Student: Which surface of the target does this minibinder cover?

Tutor: A patch of helices and loops, with a little strand, on a PcfJ domain-containing protein from Hyphomicrobiales. Nothing here is measured in a lab: structures and outcomes alike come from a model's predictions.

Student: The target sequence is: MAGAALTDWSWSPSKGAATRDAYVIMQLRTAEDLVAESRAMHHCVASYADKCIAGHASIWSLRYRHAGKTQRLLTIELNPRHRAVQIRGFANRVAHADERKVLERWAKARGIELPQT

The 74-residue starting binder is: SEIESIGKALDEVTIRVNEAKGNLTSEEIQTLLAQVDQRETQFKSLIAKGKVSPALAELFFEQFEFRKKLLRQQ

Predicted structure:
């Protein structure tokens, strides 16, 4: 699948010498990536492969890395104008407020528009 | 695509459950279960036509069962 022109992003809330945790937002670039995300998150983003191949969407995964472990938090769909058109967590839950703040940092750094509602 | 349409329908079921906050009626639950069953039948037809990889098939059957379990717990 062709990806969006944006690079992956990371940010650590724990500044200083012991950077032991980080948020990572990475593009899901293969059908296998989408299947793994859908299985872990119990949503159906794996069905979007054709839309991604056509260049109409890109799919991104927000993950939290801490103590050698990685937790998936949110899956984000961007349109070609870099607007987030869907943001969903496990079983299609909405983003929590702290997760939204992480997305706002990403959006500022990458020129992404987040939905206000 | 038909696969994308099925995936969106399953996501919409979960979204509707989340938005209802436990206030779905028995009639609404049965309607949603019927919609999941209908999409599963449609998906099996796509498998029979050779339009679904084994990995995608396995995932989607897990997704159908997850929604049925979720709805039966409401």
């Amino acid at each position: 699948m062709a990806g969006a022109a944006l690079t992956d992003w990371s940010w650590s809330p724990s500044k200083g010498a012991a950077t032991r945790d980080a948020y990572v937002i990475m593009q899901l670039r293969t059908a296998e990536d989408l299947v793994a995300e859908s299985r872990a998150m119990h949503h159906c983003v794996a069905s979007y492969a054709d839309k991604c191949i056509a260049g109409h969407a890109s799919i991104w995964s927000l993950r939290y890395r801490h103590a050698g472990k990685t937790q998936r938090l949110l899956t984000i769909e961007l349109n070609p104008r870099h607007r987030a058109v869907q943001i969903r967590g496990f079983a299609n839950r909405v983003a929590h407020a702290d997760e939204r703040k992480v997305l706002e940092r990403w959006a500022k750094a990458r020129g992404i528009e987040l939905p206000q509602t | 695509s038909e696969i994308e349409s099925i995936g969106k329908a399953l996501d919409e079921v979960t979204i509707r459950v989340n938005e209802a906050k436990g206030n779905l009626t028995s009639e609404e639950i049965q309607t949603l279960l019927a919609q999941v069953d209908q999409r599963e039948t449609q998906f099996k037809s796509l498998i029979a036509k050779g339009k679904v990889s084994p990995a995608l098939a396995e995932l989607f059957f897990e997704q159908f069962e997850f929604r049925k379990k979720l709805l039966r717990q409401q």

How do they meet?

Tutor: The binder's first helix runs along target Cys44, Ser47, Tyr48, Lys51, Ala91 and Asn92. Its third helix covers target Val35, Ser38, Arg39 and His42. Each round mutates the baseline, the best binder so far, and is compared with it.

Student: What happens with Thr14Ser and Asn18Phe, in the first helix?

Tutor: The result is a much poorer predicted binder. Ser14 keeps target Asn92 but loses Ala91. Phe18 rests on target Arg93 and Val94, but its ring cannot replace asparagine's hydrogen bond to the Ala91 backbone. Binder Asp11 also loses its bond to Asn92.

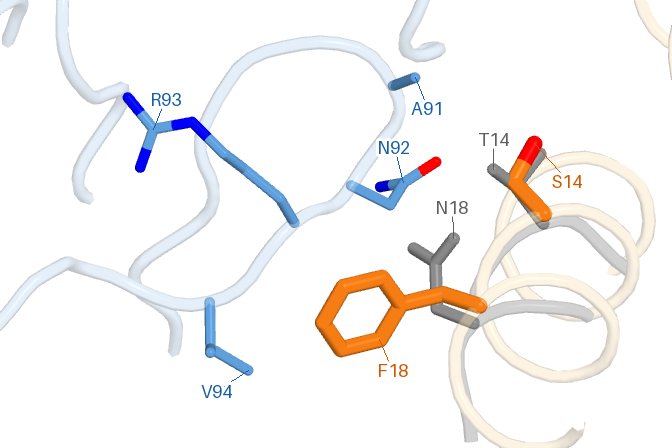
Thr14Ser and Asn18Phe near target Ala91, Asn92, Arg93 and Val94, with old side chains gray, new ones orange and target residues blue. The close-ups each come from a single predicted structure, whose polar contacts are dashed; the text counts only contacts that most of the models share.

Student: And Glu4Met with Asn23Gly?

Tutor: They are predicted to be harmless, and the baseline stays. Glu4 forms a salt bridge with target Lys51 and touches Tyr48. Methionine lies against both, plus Ser47, perhaps making up in packing for the lost charge. Binder position 23, in a loop, has no lasting target contact either way.

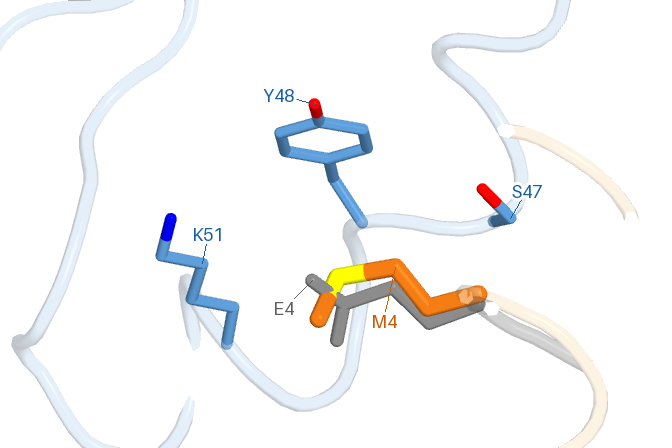
Glu4Met beside target Ser47, Tyr48 and Lys51.

Student: What about Leu10Phe and Asp11Ser?

Tutor: This variant is far less likely to bind, by the model. In the baseline, both first-helix residues touch target Cys44, and Asp11 hydrogen-bonds to its backbone and to Asn92. The variant cannot be placed reliably, so crowding by the ring and serine's shorter reach are only possible causes.

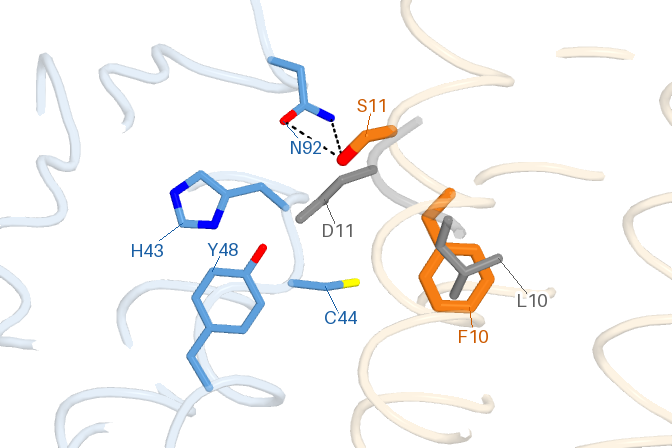
Leu10Phe and Asp11Ser near target His43, Cys44, Tyr48 and Asn92.

Student: Glu4Ala with Leu56Ile?

Tutor: That pair is predicted to be harmful. Alanine gives up target Tyr48 and Lys51 and only grazes Ser47, which binder Ile3 stops touching. In the third helix, Ile56 brushes target Val35 and Ala46 as leucine does. Despite small gains elsewhere, the comparison with methionine suggests that position 4 needs length.

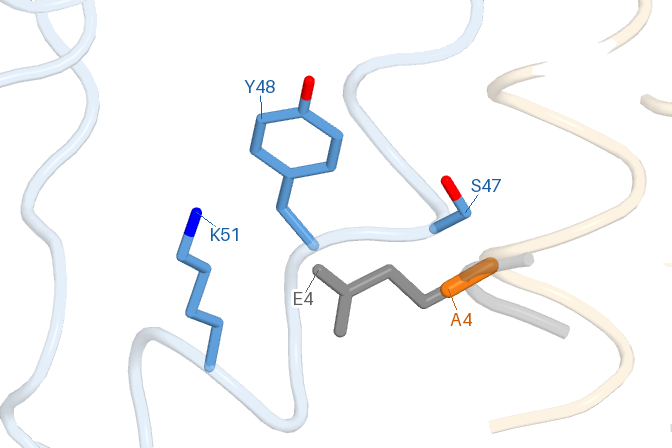
Glu4Ala near target Ser47, Tyr48 and Lys51.

Student: How do Gln63Leu and Phe66Ile fare in the third helix?

Tutor: The variant is predicted to bind much more weakly. Gln63 normally hydrogen-bonds to the target's Ser38 backbone and touches His42 and Cys44, while Phe66 covers His42 and Ala91. The binder now sits differently, and neither replacement holds a contact. Nonpolar bulk alone apparently cannot replace this amide and ring.

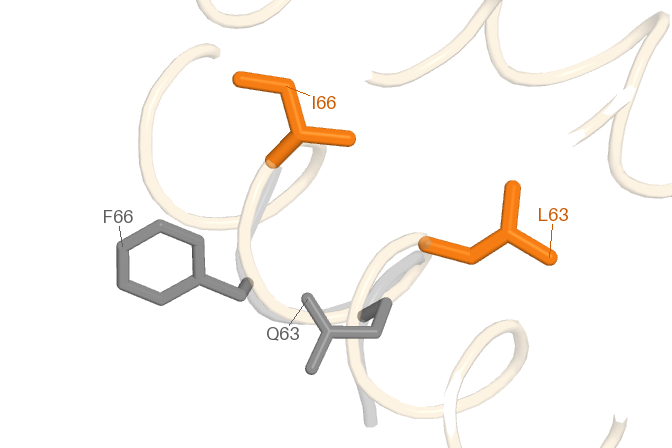
Gln63Leu and Phe66Ile, with the old binder laid onto the new pose and no target residue near enough to draw.

Student: What do Phe43Leu and Lys68Arg do?

Tutor: They give a better predicted binder, which becomes the baseline. Neither position, in the second and third helices respectively, keeps contact with the target, so any effect is presumably indirect. Binder Thr14 gains a hydrogen bond to target Asn92, Gln63 gains one to His42, and Leu56 settles on Ala46. Thr14 leaves Ala91, and binder Phe60 leaves Ser47.

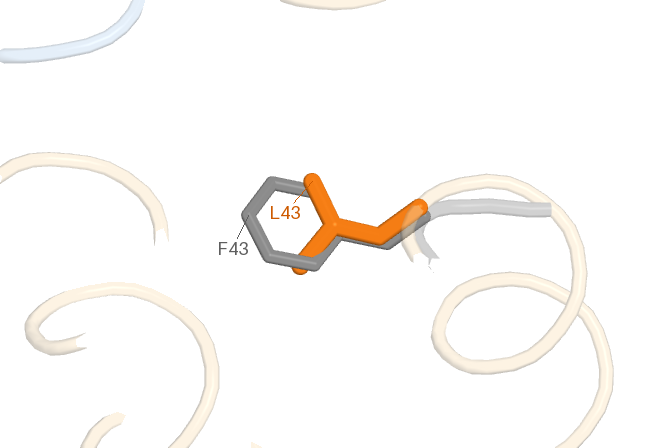
Phe43Leu, with no target residue near enough to draw.

Student: And Gly7Trp with Arg67Val?

Tutor: The model makes binding far less likely. Where the first helix's glycine just skirts target Cys44 and Ser47, tryptophan presses on them. It may wedge the helix away, since binder Ile3 and Glu4 lose their contacts. Valine also removes Arg67's hydrogen bond to the target's His42 backbone. A new salt bridge from binder Asp11 to Arg88 does not compensate.

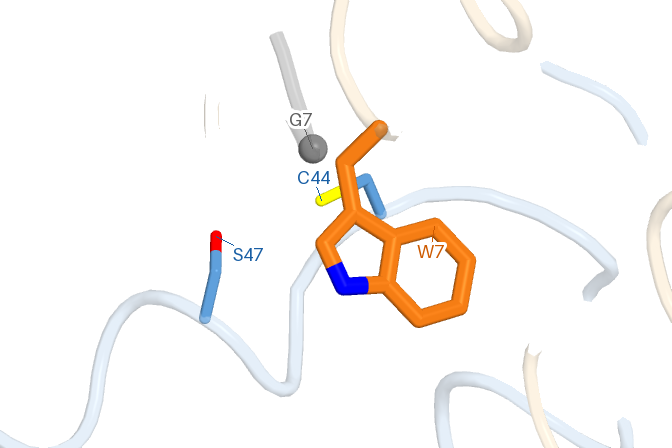
Gly7Trp beside target Cys44 and Ser47.

Student: What about Thr14Ser with Ile15Ala?

Tutor: Predicted binding is much weaker. Ser14 still touches target Asn92 but loses threonine's hydrogen bond, and Ala15 hardly reaches the residue that isoleucine lies against. Binder Gln63 and Arg67 also lose bonds to target His42, and Phe66 leaves Phe90. Trimming these side chains may loosen both helices.

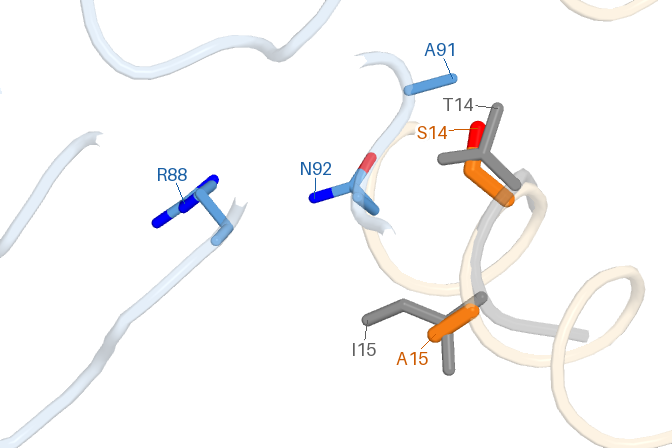
Thr14Ser and Ile15Ala near target Arg88, Ala91 and Asn92.

Student: Asn18Ser and Gln63Tyr?

Tutor: Together they are predicted to be very harmful, and no dependable arrangement emerges. The baseline's amides bond to the target, Asn18 to Ala91 and Gln63 to Ser38 and His42. Serine may be too short and tyrosine too bulky to do likewise.

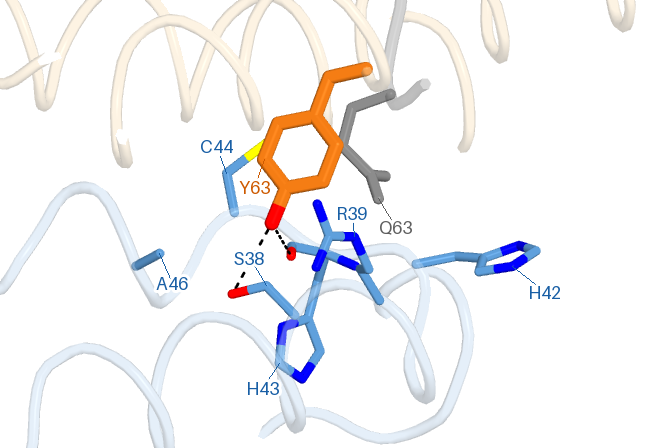
Gln63Tyr near target Ser38, Arg39, His42 and Cys44.

Student: What comes of Leu10Gly and Leu59Ala?

Tutor: A far poorer predicted binder. Gly10 loses target Cys44, and glycine tends to destabilize helices. In the third helix, Leu59 spans target Val35, Ser38 and Arg39, whereas alanine reaches only Arg39. Binder Glu58 gains a salt bridge to Arg39, but the lost nonpolar packing probably matters more.

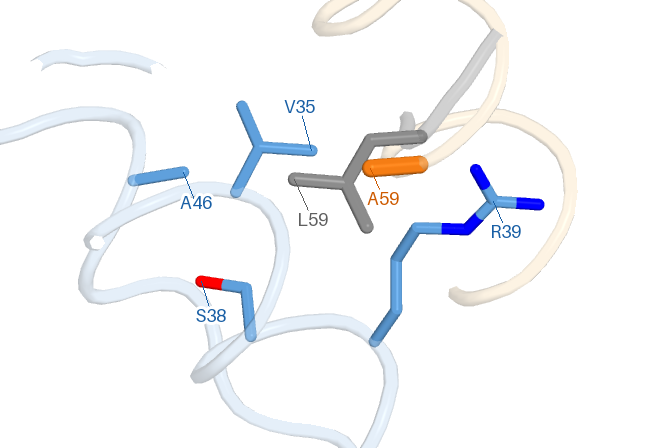
Leu59Ala near target Val35, Ser38, Arg39 and Ala46.

Student: And Lys8Gln with Phe64Val?

Tutor: This variant is predicted to bind more tightly and takes over as the baseline. Lys8, in the first helix, touches target Tyr48 but puts a positive charge near Lys51. Neutral glutamine only brushes Tyr48 and may relieve that repulsion. Position 64 has no stable target contact before or after, though binder Phe60 now meets Cys44 and Ser47. Either mutation could be responsible.

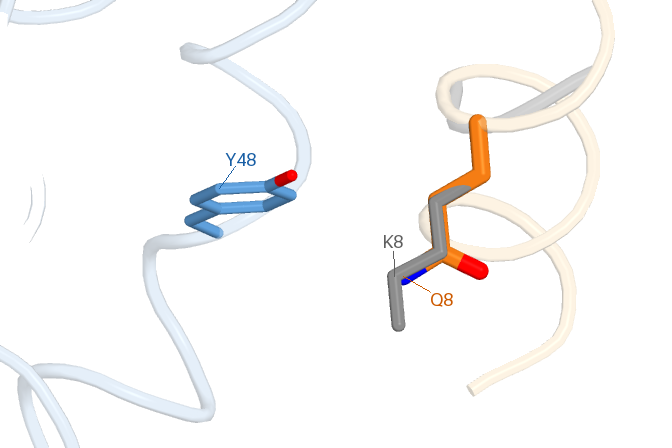
Lys8Gln beside target Tyr48.

Student: How about Thr14Tyr and Glu62Gln?

Tutor: By the model, binding becomes much less likely. Tyr14 covers target Ala91 and Asn92 but lacks threonine's hydrogen bond. In the third helix, uncharged Gln62 cannot keep the salt bridge to target Arg39. Binder Gln63 also loses its His42 bond, and Phe66 its Phe90 contact.

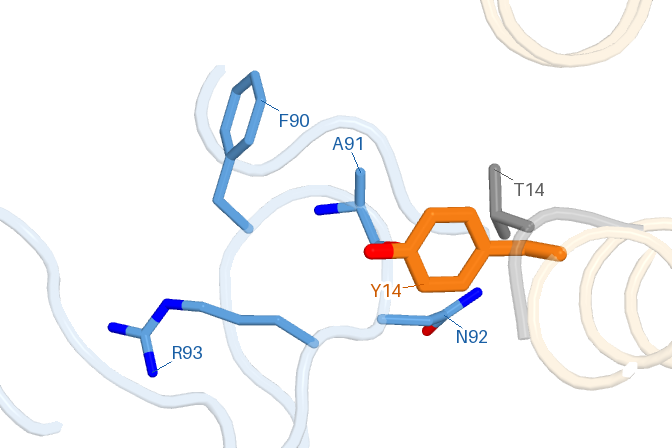
Thr14Tyr near target Phe90, Ala91, Asn92 and Arg93.

Student: Gly7Ile with Glu62Asp?

Tutor: The predicted binder is much poorer, with no trustworthy placement to inspect. Isoleucine, like tryptophan, may crowd target Cys44 and Ser47. Aspartate keeps the negative charge but may fall short of Arg39.

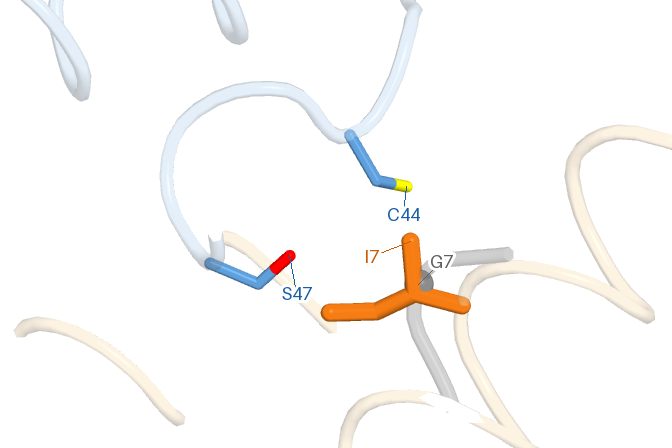
Gly7Ile near target Cys44 and Ser47.

Student: What about Gln63Asp and Phe66Ser?

Tutor: They are predicted to do great harm. Both original residues lie against target His42, and Phe66 also covers Phe90 and Ala91. Shorter, polar replacements could leave that surface uncovered, although the model settles on no clear complex.

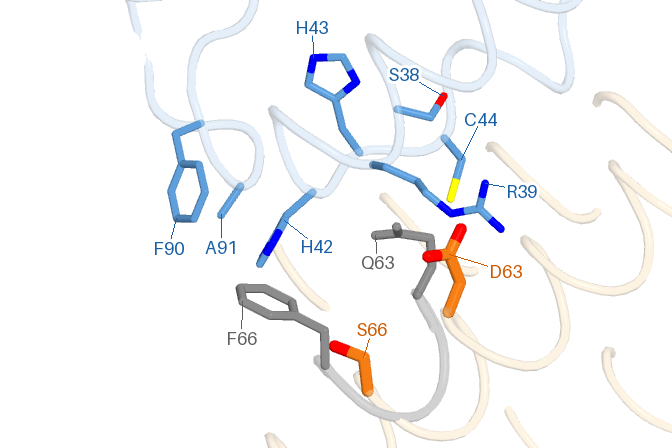
Gln63Asp and Phe66Ser near target Ser38, His42, Cys44, Phe90 and Ala91.

Student: And Asp11His with Phe66Thr?

Tutor: This variant is predicted to bind far more weakly, and its position is also uncertain. Histidine may not reproduce Asp11's bonds to target Cys44 and Asn92, and threonine offers much less surface than Phe66's ring.

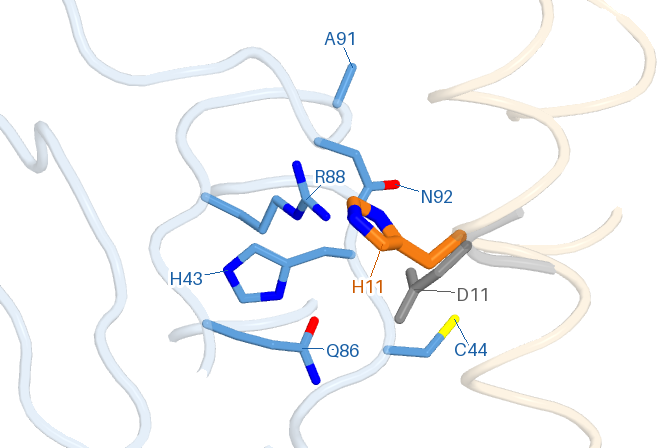
Asp11His near target Cys44, Arg88, Ala91 and Asn92, with the variant laid onto the earlier design's pose.

Student: What follows from Ile15Val and Glu62Asn?

Tutor: A poorer predicted binder. Val15 still touches target Asn92, but Asn62 loses Arg39, so the missing salt bridge is the likelier cause. Binder Glu58 pairs with Arg39 instead, which may soften the loss.

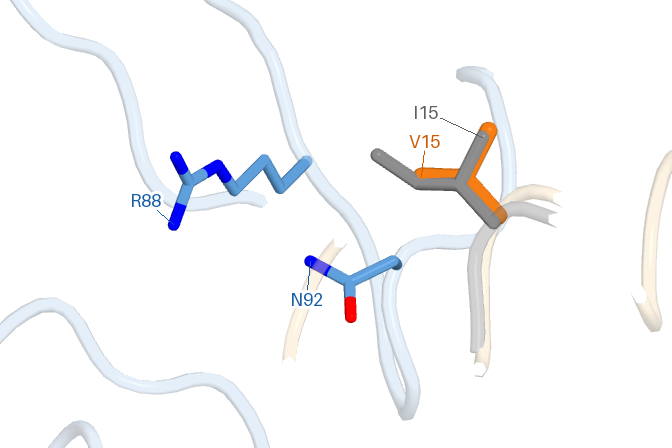
Ile15Val near target Arg88 and Asn92.

Student: And Glu4Met with Phe60Leu?

Tutor: The pair is predicted to be helpful and is kept. Met4 trades the salt bridge for packing on target Lys51 and stays against Tyr48, which binder Gln8 now meets more fully. In the third helix, Leu60 keeps target Cys44 but drops Ser47. Glu4Met made no clear difference alongside Asn23Gly, so the gain may involve Leu60 or the changed baseline.

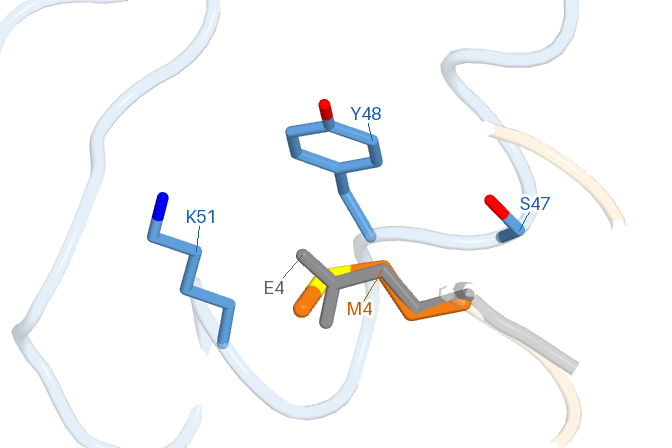
Glu4Met beside target Ser47, Tyr48 and Lys51.

Student: Which design is best overall?

Tutor: That last one, a far better predicted binder than the start, with a confidently modelled interface. It carries Glu4Met, Lys8Gln, Phe43Leu, Phe60Leu, Phe64Val and Lys68Arg: SEIMSIGQALDEVTIRVNEAKGNLTSEEIQTLLAQVDQRETQLKSLIAKGKVSPALAELLFEQVEFRRKLLRQQ

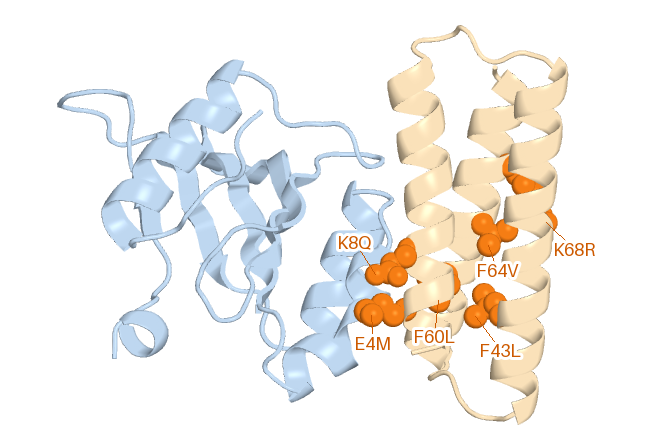
The final complex, with the target pale blue, the binder pale orange and side chains that differ from the start as orange spheres.

Student: So what does this target want from a binder?

Tutor: Since mutations come in pairs, individual roles are inferences. The predictions favor polar side chains with the right reach: binder Asp11 for target Cys44 and Asn92, Thr14 for Asn92, Asn18 for the Ala91 backbone, Gln63 for Ser38 and His42, and Arg67 for the His42 backbone. Glu62 supplies a negative charge for target Arg39.

Around these, they favor nonpolar packing: binder Leu10 and Leu60 on target Cys44, Ile15 on Asn92, Leu59 across Val35, Ser38 and Arg39, and Phe66's ring over His42, Phe90 and Ala91. Near target Tyr48 and Lys51, they favor a long side chain at binder position 4 and a neutral one at 8.

They argue against bulk at binder position 7, positive charge near target Lys51, shrinking the packing residues at 10, 59 and 66, and giving up the hydrogen bonds or the Glu62 salt bridge.